# Fitting an antibody to human CKS2

An exposed loop tyrosine marks this site on human cyclin-dependent kinases regulatory subunit 2 (CKS2), and the starting antibody Fv surrounds it with heavy-chain side chains. All structures and outcomes here are computed, not measured.

Target: MAHKQIYYSDKYFDEHYEYRHVMLPRELSKQVPKTHLMSEEEWRRLGVQQSLGWVHYMIHEPEPHILLFRRPLPKDQQK

Starting antibody: VH: QVQLVQSGAEVKKPGASVKVSCKAFGYTSLLYFMHWVRQAPGQGLEWVGWIIFIEGVTNYAQKFQGRVTMTRDTSISTAYMELSRLRSDDTAVYYCARSEVFKRGLDIWGQGTMVTVSS VL: DIQMTQSPSSVSASVGDRVTIACRASESIGKSLNWYQQRPGKAPQLLIYAASNLASGVPSRFSGSGSGTDFTLTINSLQPEDFATYYCQQSKNGRMTFGGGTKLEIK

Backbone model:
Amino acid sequence: MAHKQIYYSDKYFDEHYEYRHVMLPRELSKQVPKTHLMSEEEWRRLGVQQSLGWVHYMIHEPEPHILLFRRPLPKDQQK
Amino acid sequence: QVQLVQSGAEVKKPGASVKVSCKAFGYTSLLYFMHWVRQAPGQGLEWVGWIIFIEGVTNYAQKFQGRVTMTRDTSISTAYMELSRLRSDDTAVYYCARSEVFKRGLDIWGQGTMVTVSS
Amino acid sequence: DIQMTQSPSSVSASVGDRVTIACRASESIGKSLNWYQQRPGKAPQLLIYAASNLASGVPSRFSGSGSGTDFTLTINSLQPEDFATYYCQQSKNGRMTFGGGTKLEIK
């Protein structure tokens, strides 16, 4: 029984950013802050596993169990 | 319960542009891709591209780069596909179809819009 | 872009038969492969997603298998409503390509 799975979307891109969204199980979604965007430490504590640089950039209020992430394009030459 | 309703048939001359709309009913999430897929008479399916509603990011098939523009209006749940510099081999039924960000498949399709390009 | 090759291009079969349709990708696509059914005069409908998962409402006589480059759609005990054209479609990296289609005709 897969009762607790974090689902990761494929990435997509615009001119400046790459995007990825993360779906939490309902039990974990209860731990998502409603009033601020999470720091890296906070979303890693929920069990989200992804490489460095991802920013929780928007709260999608109709579906708060879906976390919206983006980061600057990796080929931007700005380490 | 979810429906995609497309704009009506279009007849265009070569060199013109066409803009097809696709309105979603019964669905309020912005976390989906709206795809455009065309089918020339008697032919197979050809992916044109997608737009995601929440950010408006687009991705176009290489064949259509430079000729297609996809936009959306989130306030009326409507996606648009505009194809420019039309030629006779652009004659096709143009479908909109959605996929959710986390589900991979075109699970809801519009009824199709016939675009005829003739001199 | 990734090329998708379907075979056969057409097949004649009788009600009750078992039919298998193949789809091959020009490079590995993992399990990012979907199948669609299109009845004459109608929009396509999703049958199978992620290589092997039945879409909602699809009868269990349909099944999909494969990963990497080689995929199959199988219809067990063909029914009259199954006479249609079938398309595979890859979705790796967010760019999509359809196979050329397989027309399934009643004998």

H: and L: mark the antibody's heavy and light chains, each numbered sequentially. Unprefixed residues, such as that tyrosine, Y12, are the target's. Each candidate is built on and compared with the reference, the best design so far.

## Candidate 1

Q: How does H:L31N/L:G94Q fare?

A: It is far inferior by the score. H:L31 rests against H60, I66 and L68, while L:G94 has no stable contact. The candidate cannot be placed reliably, so its contacts offer no explanation.

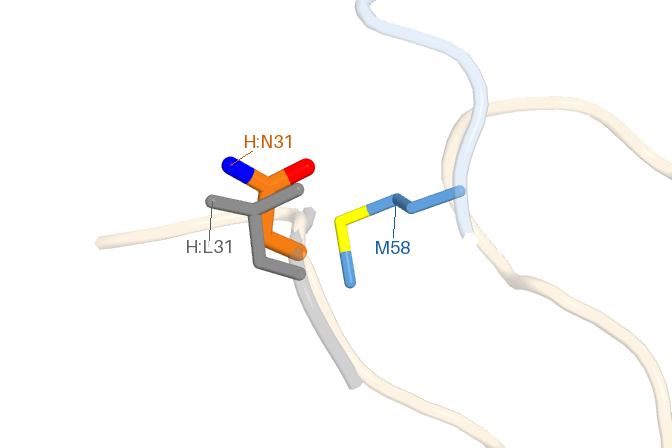
H:L31N near M58, with the old binder overlaid on the new pose (old side chain gray, new orange, target blue). Throughout, dashed lines are the polar contacts of just the one model drawn; the description keeps to bonds found in a majority of the models.

## Candidate 2

Q: What follows from H:I54V/L:S32K/L:G94Q?

A: Far superior by the score, it becomes the reference. H:V54 still touches M58, and two idle positions engage: L:K32 forms a salt bridge with D10, and L:Q94 lies against F13, hydrogen bonding to its backbone. These additions plausibly explain the gain, though neither is isolated.

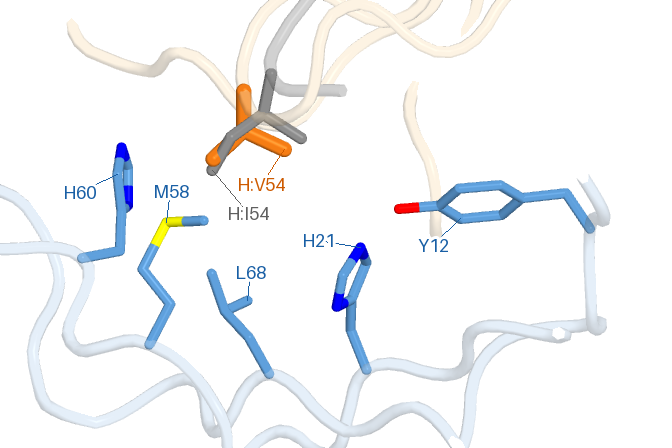
H:I54V near M58, H60 and L68.

## Candidate 3

Q: What does H:L30Y/H:L31H/H:F102I do?

A: The result is far inferior, with no dependable pose. Both leucines contact H60, and H:F102 nestles among Y7, Y8, S9, H21, V22, M23 and I66. Losing that ring may leave a gap.

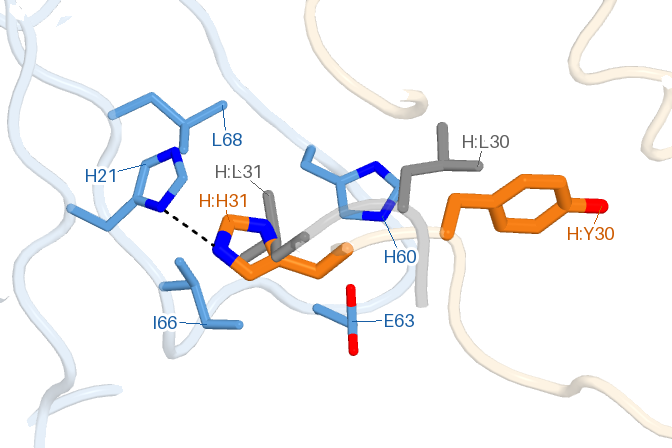
H:L30Y/H:L31H near H60, E63 and I66.

## Candidate 4

Q: How does H:L31N/H:I52V compare?

A: By the score, it is inferior. H:N31 trades packing against H60 and L68 for hydrogen bonds to H21 and E63. H:V52 still meets Y12, but H:E55 stops packing against Y12 and Y19. The lost packing may outweigh the new bonds.

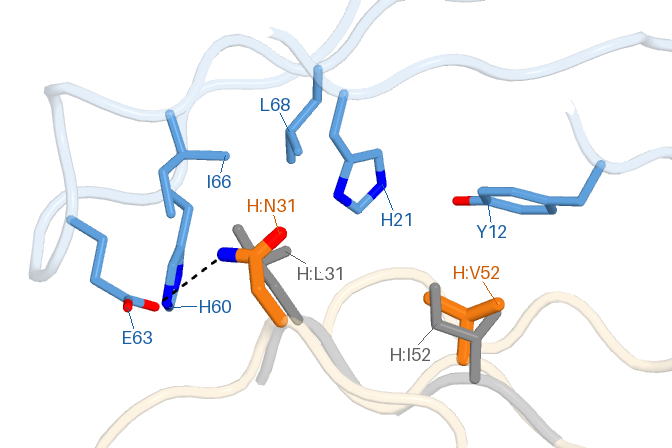
H:L31N/H:I52V near Y12, H21 and E63.

## Candidate 5

Q: What comes of H:E55K/H:V57L/H:F102V?

A: It is far inferior, and its placement is uncertain. The substitutions reverse a charge that hydrogen bonds to Y12, H21 and Y57, enlarge a valine touching Y12, D14 and Y19, and remove the H:F102 ring. Any could be responsible.

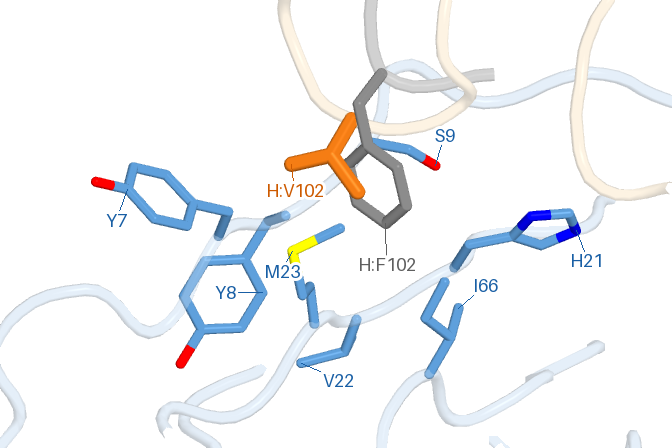
H:F102V near Y7, H21 and M23.

## Candidate 6

Q: Where does H:I52V/L:N93S/L:Q94N stand?

A: It is slightly inferior by the score. H:V52 keeps Y12, and L:S93 remains unengaged. The shorter L:N94 touches Y12 and F13 but loses the F13 backbone bond. New backbone bonds, from H:N59 to F13 and H:R104 to D10, may partly compensate.

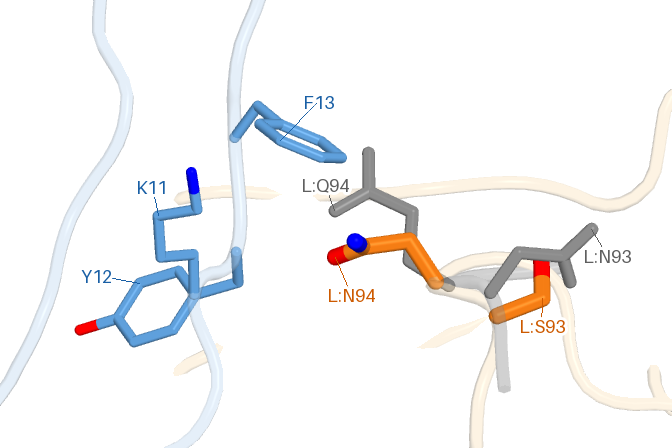
L:N93S/L:Q94N near K11, Y12 and F13.

## Candidate 7

Q: What is the effect of H:L31F/H:F33K/H:E55N?

A: The score is about level, and the reference stays. H:F31 adds contacts with H21 and E63, whereas H:K33 loses Y12. H:N55 keeps hydrogen bonds to Y12 and Y57 but not H21. Gains and losses may cancel.

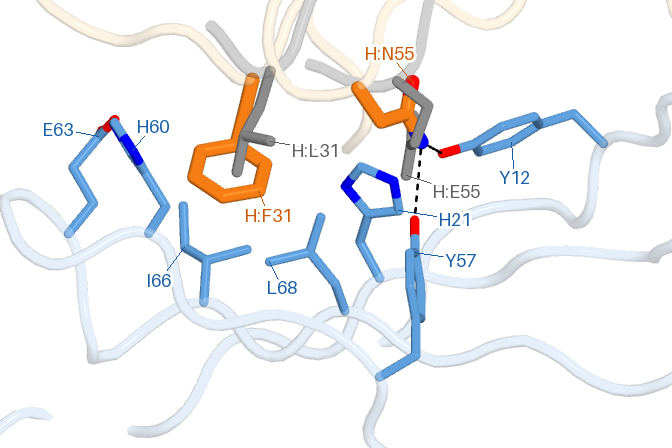
H:L31F/H:E55N near Y12, H21 and Y57.

## Candidate 8

Q: How does H:L31N/H:E55N/H:E100L perform?

A: It is superior by the score and becomes the reference. H:N31 exchanges some packing for hydrogen bonds to H21 and E63, while H:N55 releases H21 but still bonds to Y12 and Y57. The H:L30 backbone gains a bond to E63, and H:V54 reaches H60 and L68. H:L100, like its predecessor, has no steady contact. Removing two negative charges may suit a site bearing D10, D14 and E63, but no substitution earns sole credit.

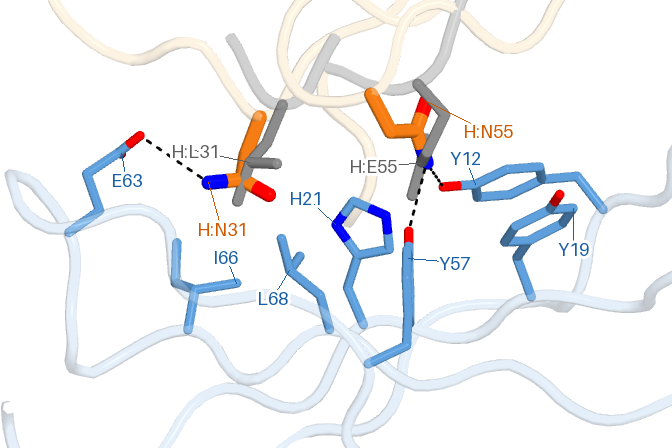
H:L31N/H:E55N near Y12, H21, Y57 and E63.

## Candidate 9

Q: What happens with L:N93S/L:Q94S?

A: It roughly ties, leaving the reference in place. L:S93 stays unengaged. L:S94 gives up packing against F13 but keeps the backbone bond, and H:N59 adds another, suggesting that glutamine's bulk is dispensable.

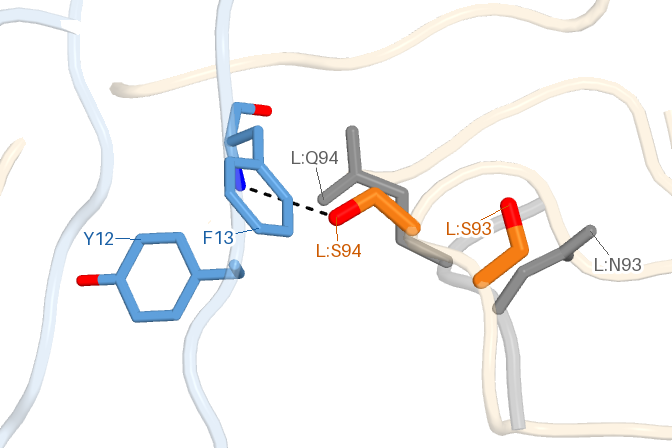
L:N93S/L:Q94S near Y12 and F13.

## Candidate 10

Q: What does H:N31S/H:W50Y/H:V101R yield?

A: A far inferior score. H:R101 leaves H21 for Y7, Y8 and a salt bridge with D10. H:Y50 retains Y12 and H:S31 retains H21, but the pose shifts and the first heavy-chain loop loses its E63 bonds. Arginine may be too long for valine's place.

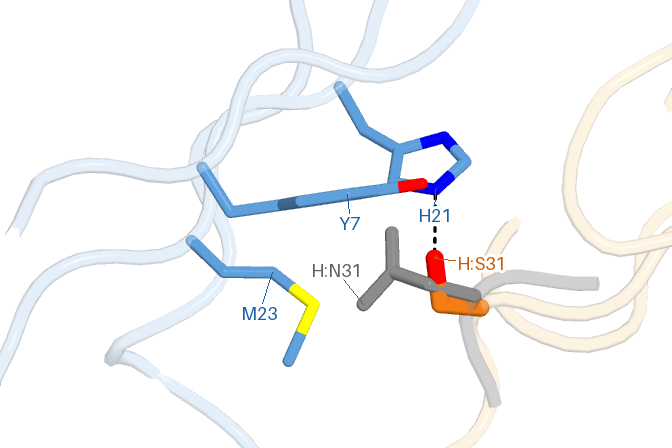
H:N31S near Y7, H21 and M23, with the old binder overlaid.

## Candidate 11

Q: How does H:I52F/H:V54L/H:N59Y fare?

A: By the score, it is far inferior. H:F52 adds H21, H:L54 adds M58, and H:Y59 meets F13 more fully. However, H:V57 leaves Y12 and the H:L30 backbone loses E63, so the added bulk may displace other contacts.

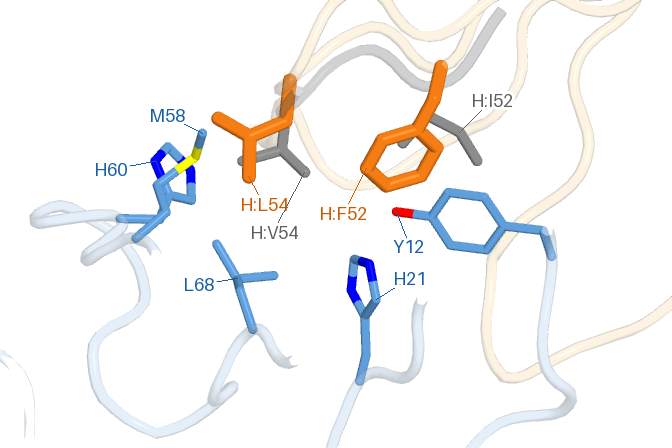
H:I52F/H:V54L near Y12, H21 and M58.

## Candidate 12

Q: What results from H:N31R/L:Q94E?

A: The candidate is inferior. H:R31 keeps the H21 bond, packs more widely and forms a salt bridge with E63, but the H:L30 backbone bond disappears. L:E94 loses the F13 backbone bond, perhaps because glutamate lacks glutamine's hydrogen bond donor.

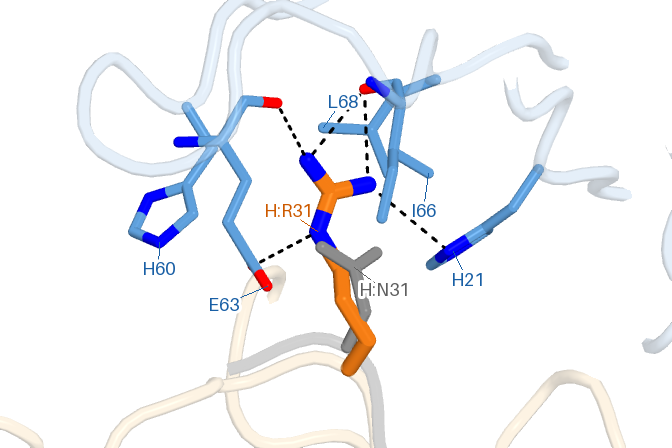
H:N31R near H21, E63 and I66.

## Candidate 13

Q: Where does H:F33V/H:V101N land?

A: It is far inferior by the score. H:V33 loses Y12, and H:N101 leaves H21 and only grazes D10. The antibody shifts and sheds hydrogen bonds to E63, suggesting that the original nonpolar pair helps seat it.

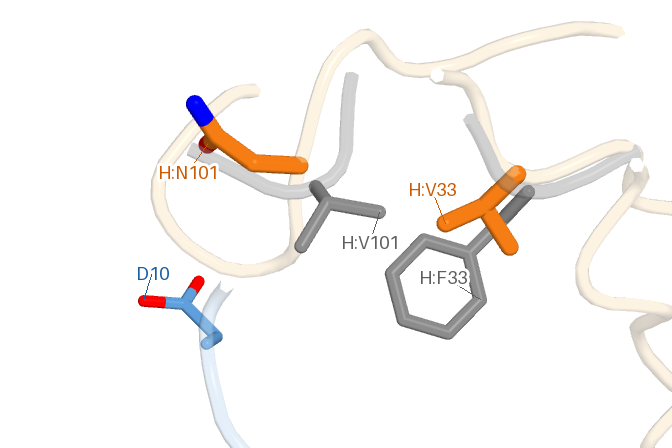
H:F33V/H:V101N near D10, with the old binder overlaid.

## Candidate 14

Q: How does H:L30N/H:V101T compare?

A: It proves far inferior. H:N30 preserves leucine's contacts with H60 and E63, but H:T101 loses H21, H:F33 loses Y12, and H:F102 loses Y7. Threonine resembles valine in size, so polarity may be the trouble, though H:N30 could contribute.

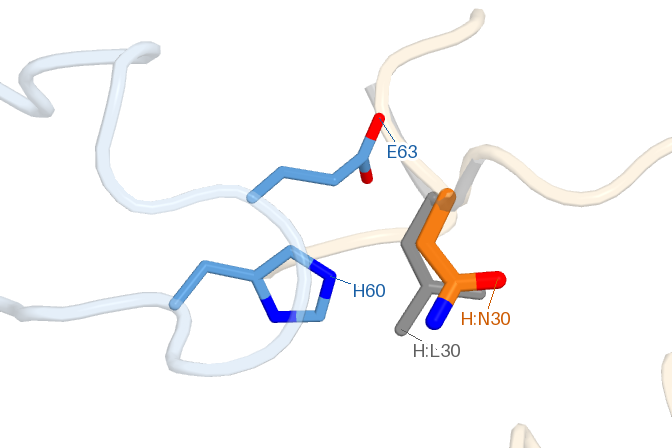
H:L30N near H60 and E63.

## Candidate 15

Q: What does H:N31L/H:R104S/L:K92Y do?

A: It scores as inferior. H:L31 touches H60 and I66 but cannot supply asparagine's bonds to H21 and E63. H:S104 loses a marginal D10 contact, and L:Y92 remains unengaged. The missing bonds or the reduced positive charge may matter.

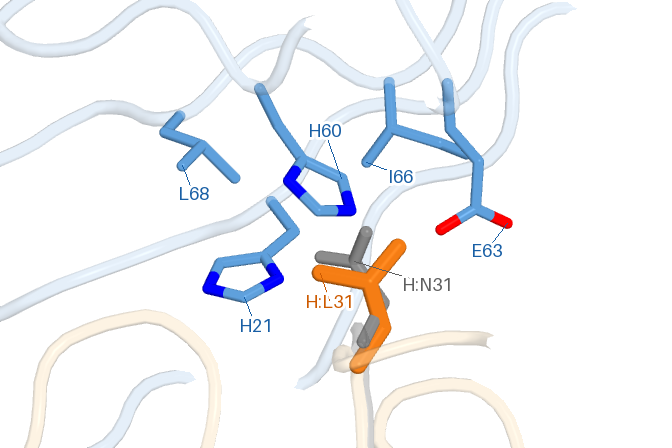
H:N31L near H21, H60 and E63.

## Candidate 16

Q: What follows from H:V54S/H:V101H/L:Q94L?

A: It is far inferior, with no trustworthy pose. The substitutions replace valines that meet H60, L68 and H21 and remove the amide that bonds to F13. Their separate costs are unknown.

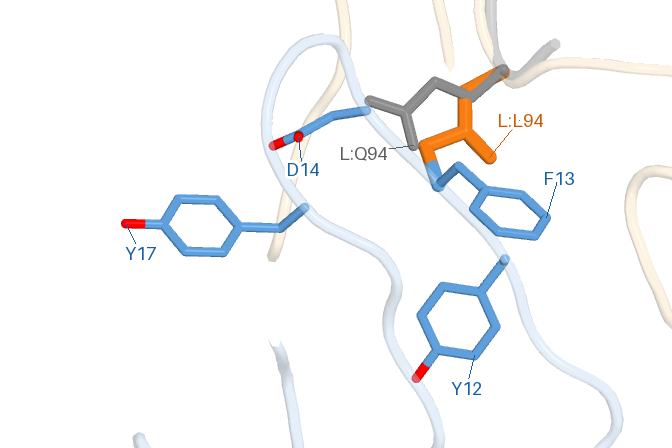
L:Q94L near Y12, F13 and D14, with the old binder overlaid.

## Candidate 17

Q: How does H:I52F/H:N55I/H:N59F perform?

A: The score puts it far below the reference. H:I55 swaps hydrogen bonds to Y12 and Y57 for packing against Y19, Y57 and M58. H:F52 reaches H21 as H:N31 loses it, and H:F59 still only brushes F13. Nonpolar contact seems a poor substitute for these bonds.

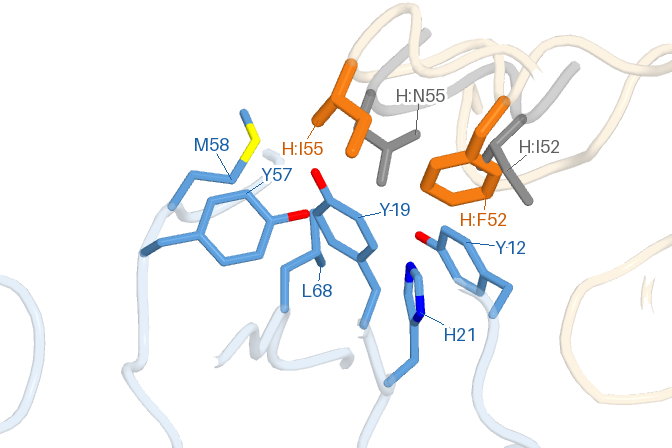
H:I52F/H:N55I near Y12, H21 and Y57.

## Candidate 18

Q: What comes of H:R104N/L:K32N?

A: It is far inferior by the score and cannot be positioned with confidence. In the reference, L:K32 pairs with D10 and H:R104 skims it. Neutralizing both probably leaves that acid without a partner.

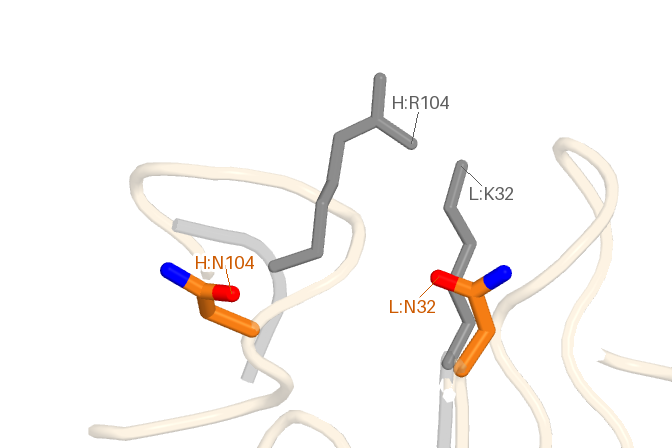
H:R104N/L:K32N with the old binder overlaid and no target residue close enough to draw.

## Candidate 19

Q: What happens with H:N31H/H:I52V?

A: Slightly superior by the score, it becomes the reference. H:H31 loses asparagine's E63 bond but keeps the H21 bond and lies against H21, E63, I66 and L68. H:V52 retains Y12. Histidine may usefully combine bonding with packing, though its effect is not isolated.

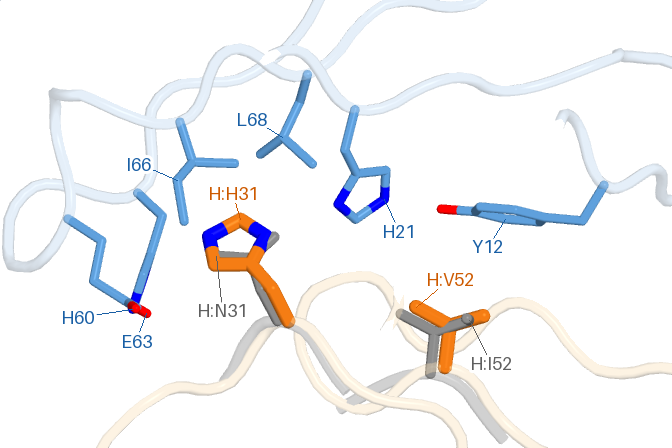
H:N31H/H:I52V near Y12, H21, I66 and L68.

## The best design

Candidate 19 is the best overall, far superior to the start by the score, with a confidently predicted interface. It carries H:L31H/H:I52V/H:I54V/H:E55N/H:E100L/L:S32K/L:G94Q.

Final antibody: VH: QVQLVQSGAEVKKPGASVKVSCKAFGYTSLHYFMHWVRQAPGQGLEWVGWIVFVNGVTNYAQKFQGRVTMTRDTSISTAYMELSRLRSDDTAVYYCARSLVFKRGLDIWGQGTMVTVSS VL: DIQMTQSPSSVSASVGDRVTIACRASESIGKKLNWYQQRPGKAPQLLIYAASNLASGVPSRFSGSGSGTDFTLTINSLQPEDFATYYCQQSKNQRMTFGGGTKLEIK

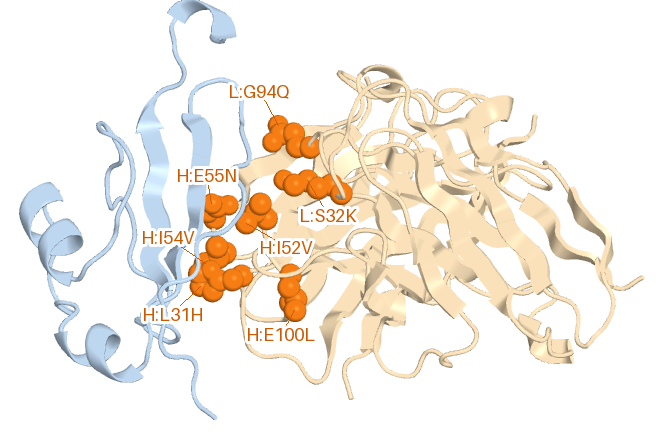
The final complex, with the target pale blue, the antibody pale orange and substituted side chains as orange spheres.

## What this target wants

The predictions favor a nonpolar core: aromatic H:F102 among Y7, H21, M23 and I66, compact H:V101 against H21, and the rings of H:F33 and H:W50 around Y12, with modest aliphatic residues at H:52, H:54 and H:57.

Around that core, they favor matched polar partners: a positive L:K32 for D10, hydrogen bonds from H:55 to Y12 and Y57, and glutamine or serine at L:94 for the F13 backbone. H:H31 both bonds and packs at H21, while H:S29 and the H:L30 backbone hold E63.

Because substitutions come in groups, individual preferences remain inferences. The predictions discourage replacing H:V101 with polar residues, shrinking H:F102, putting phenylalanine at H:52, or removing the positive charges near D10. Extra contacts bring no predicted benefit when they unsettle this arrangement.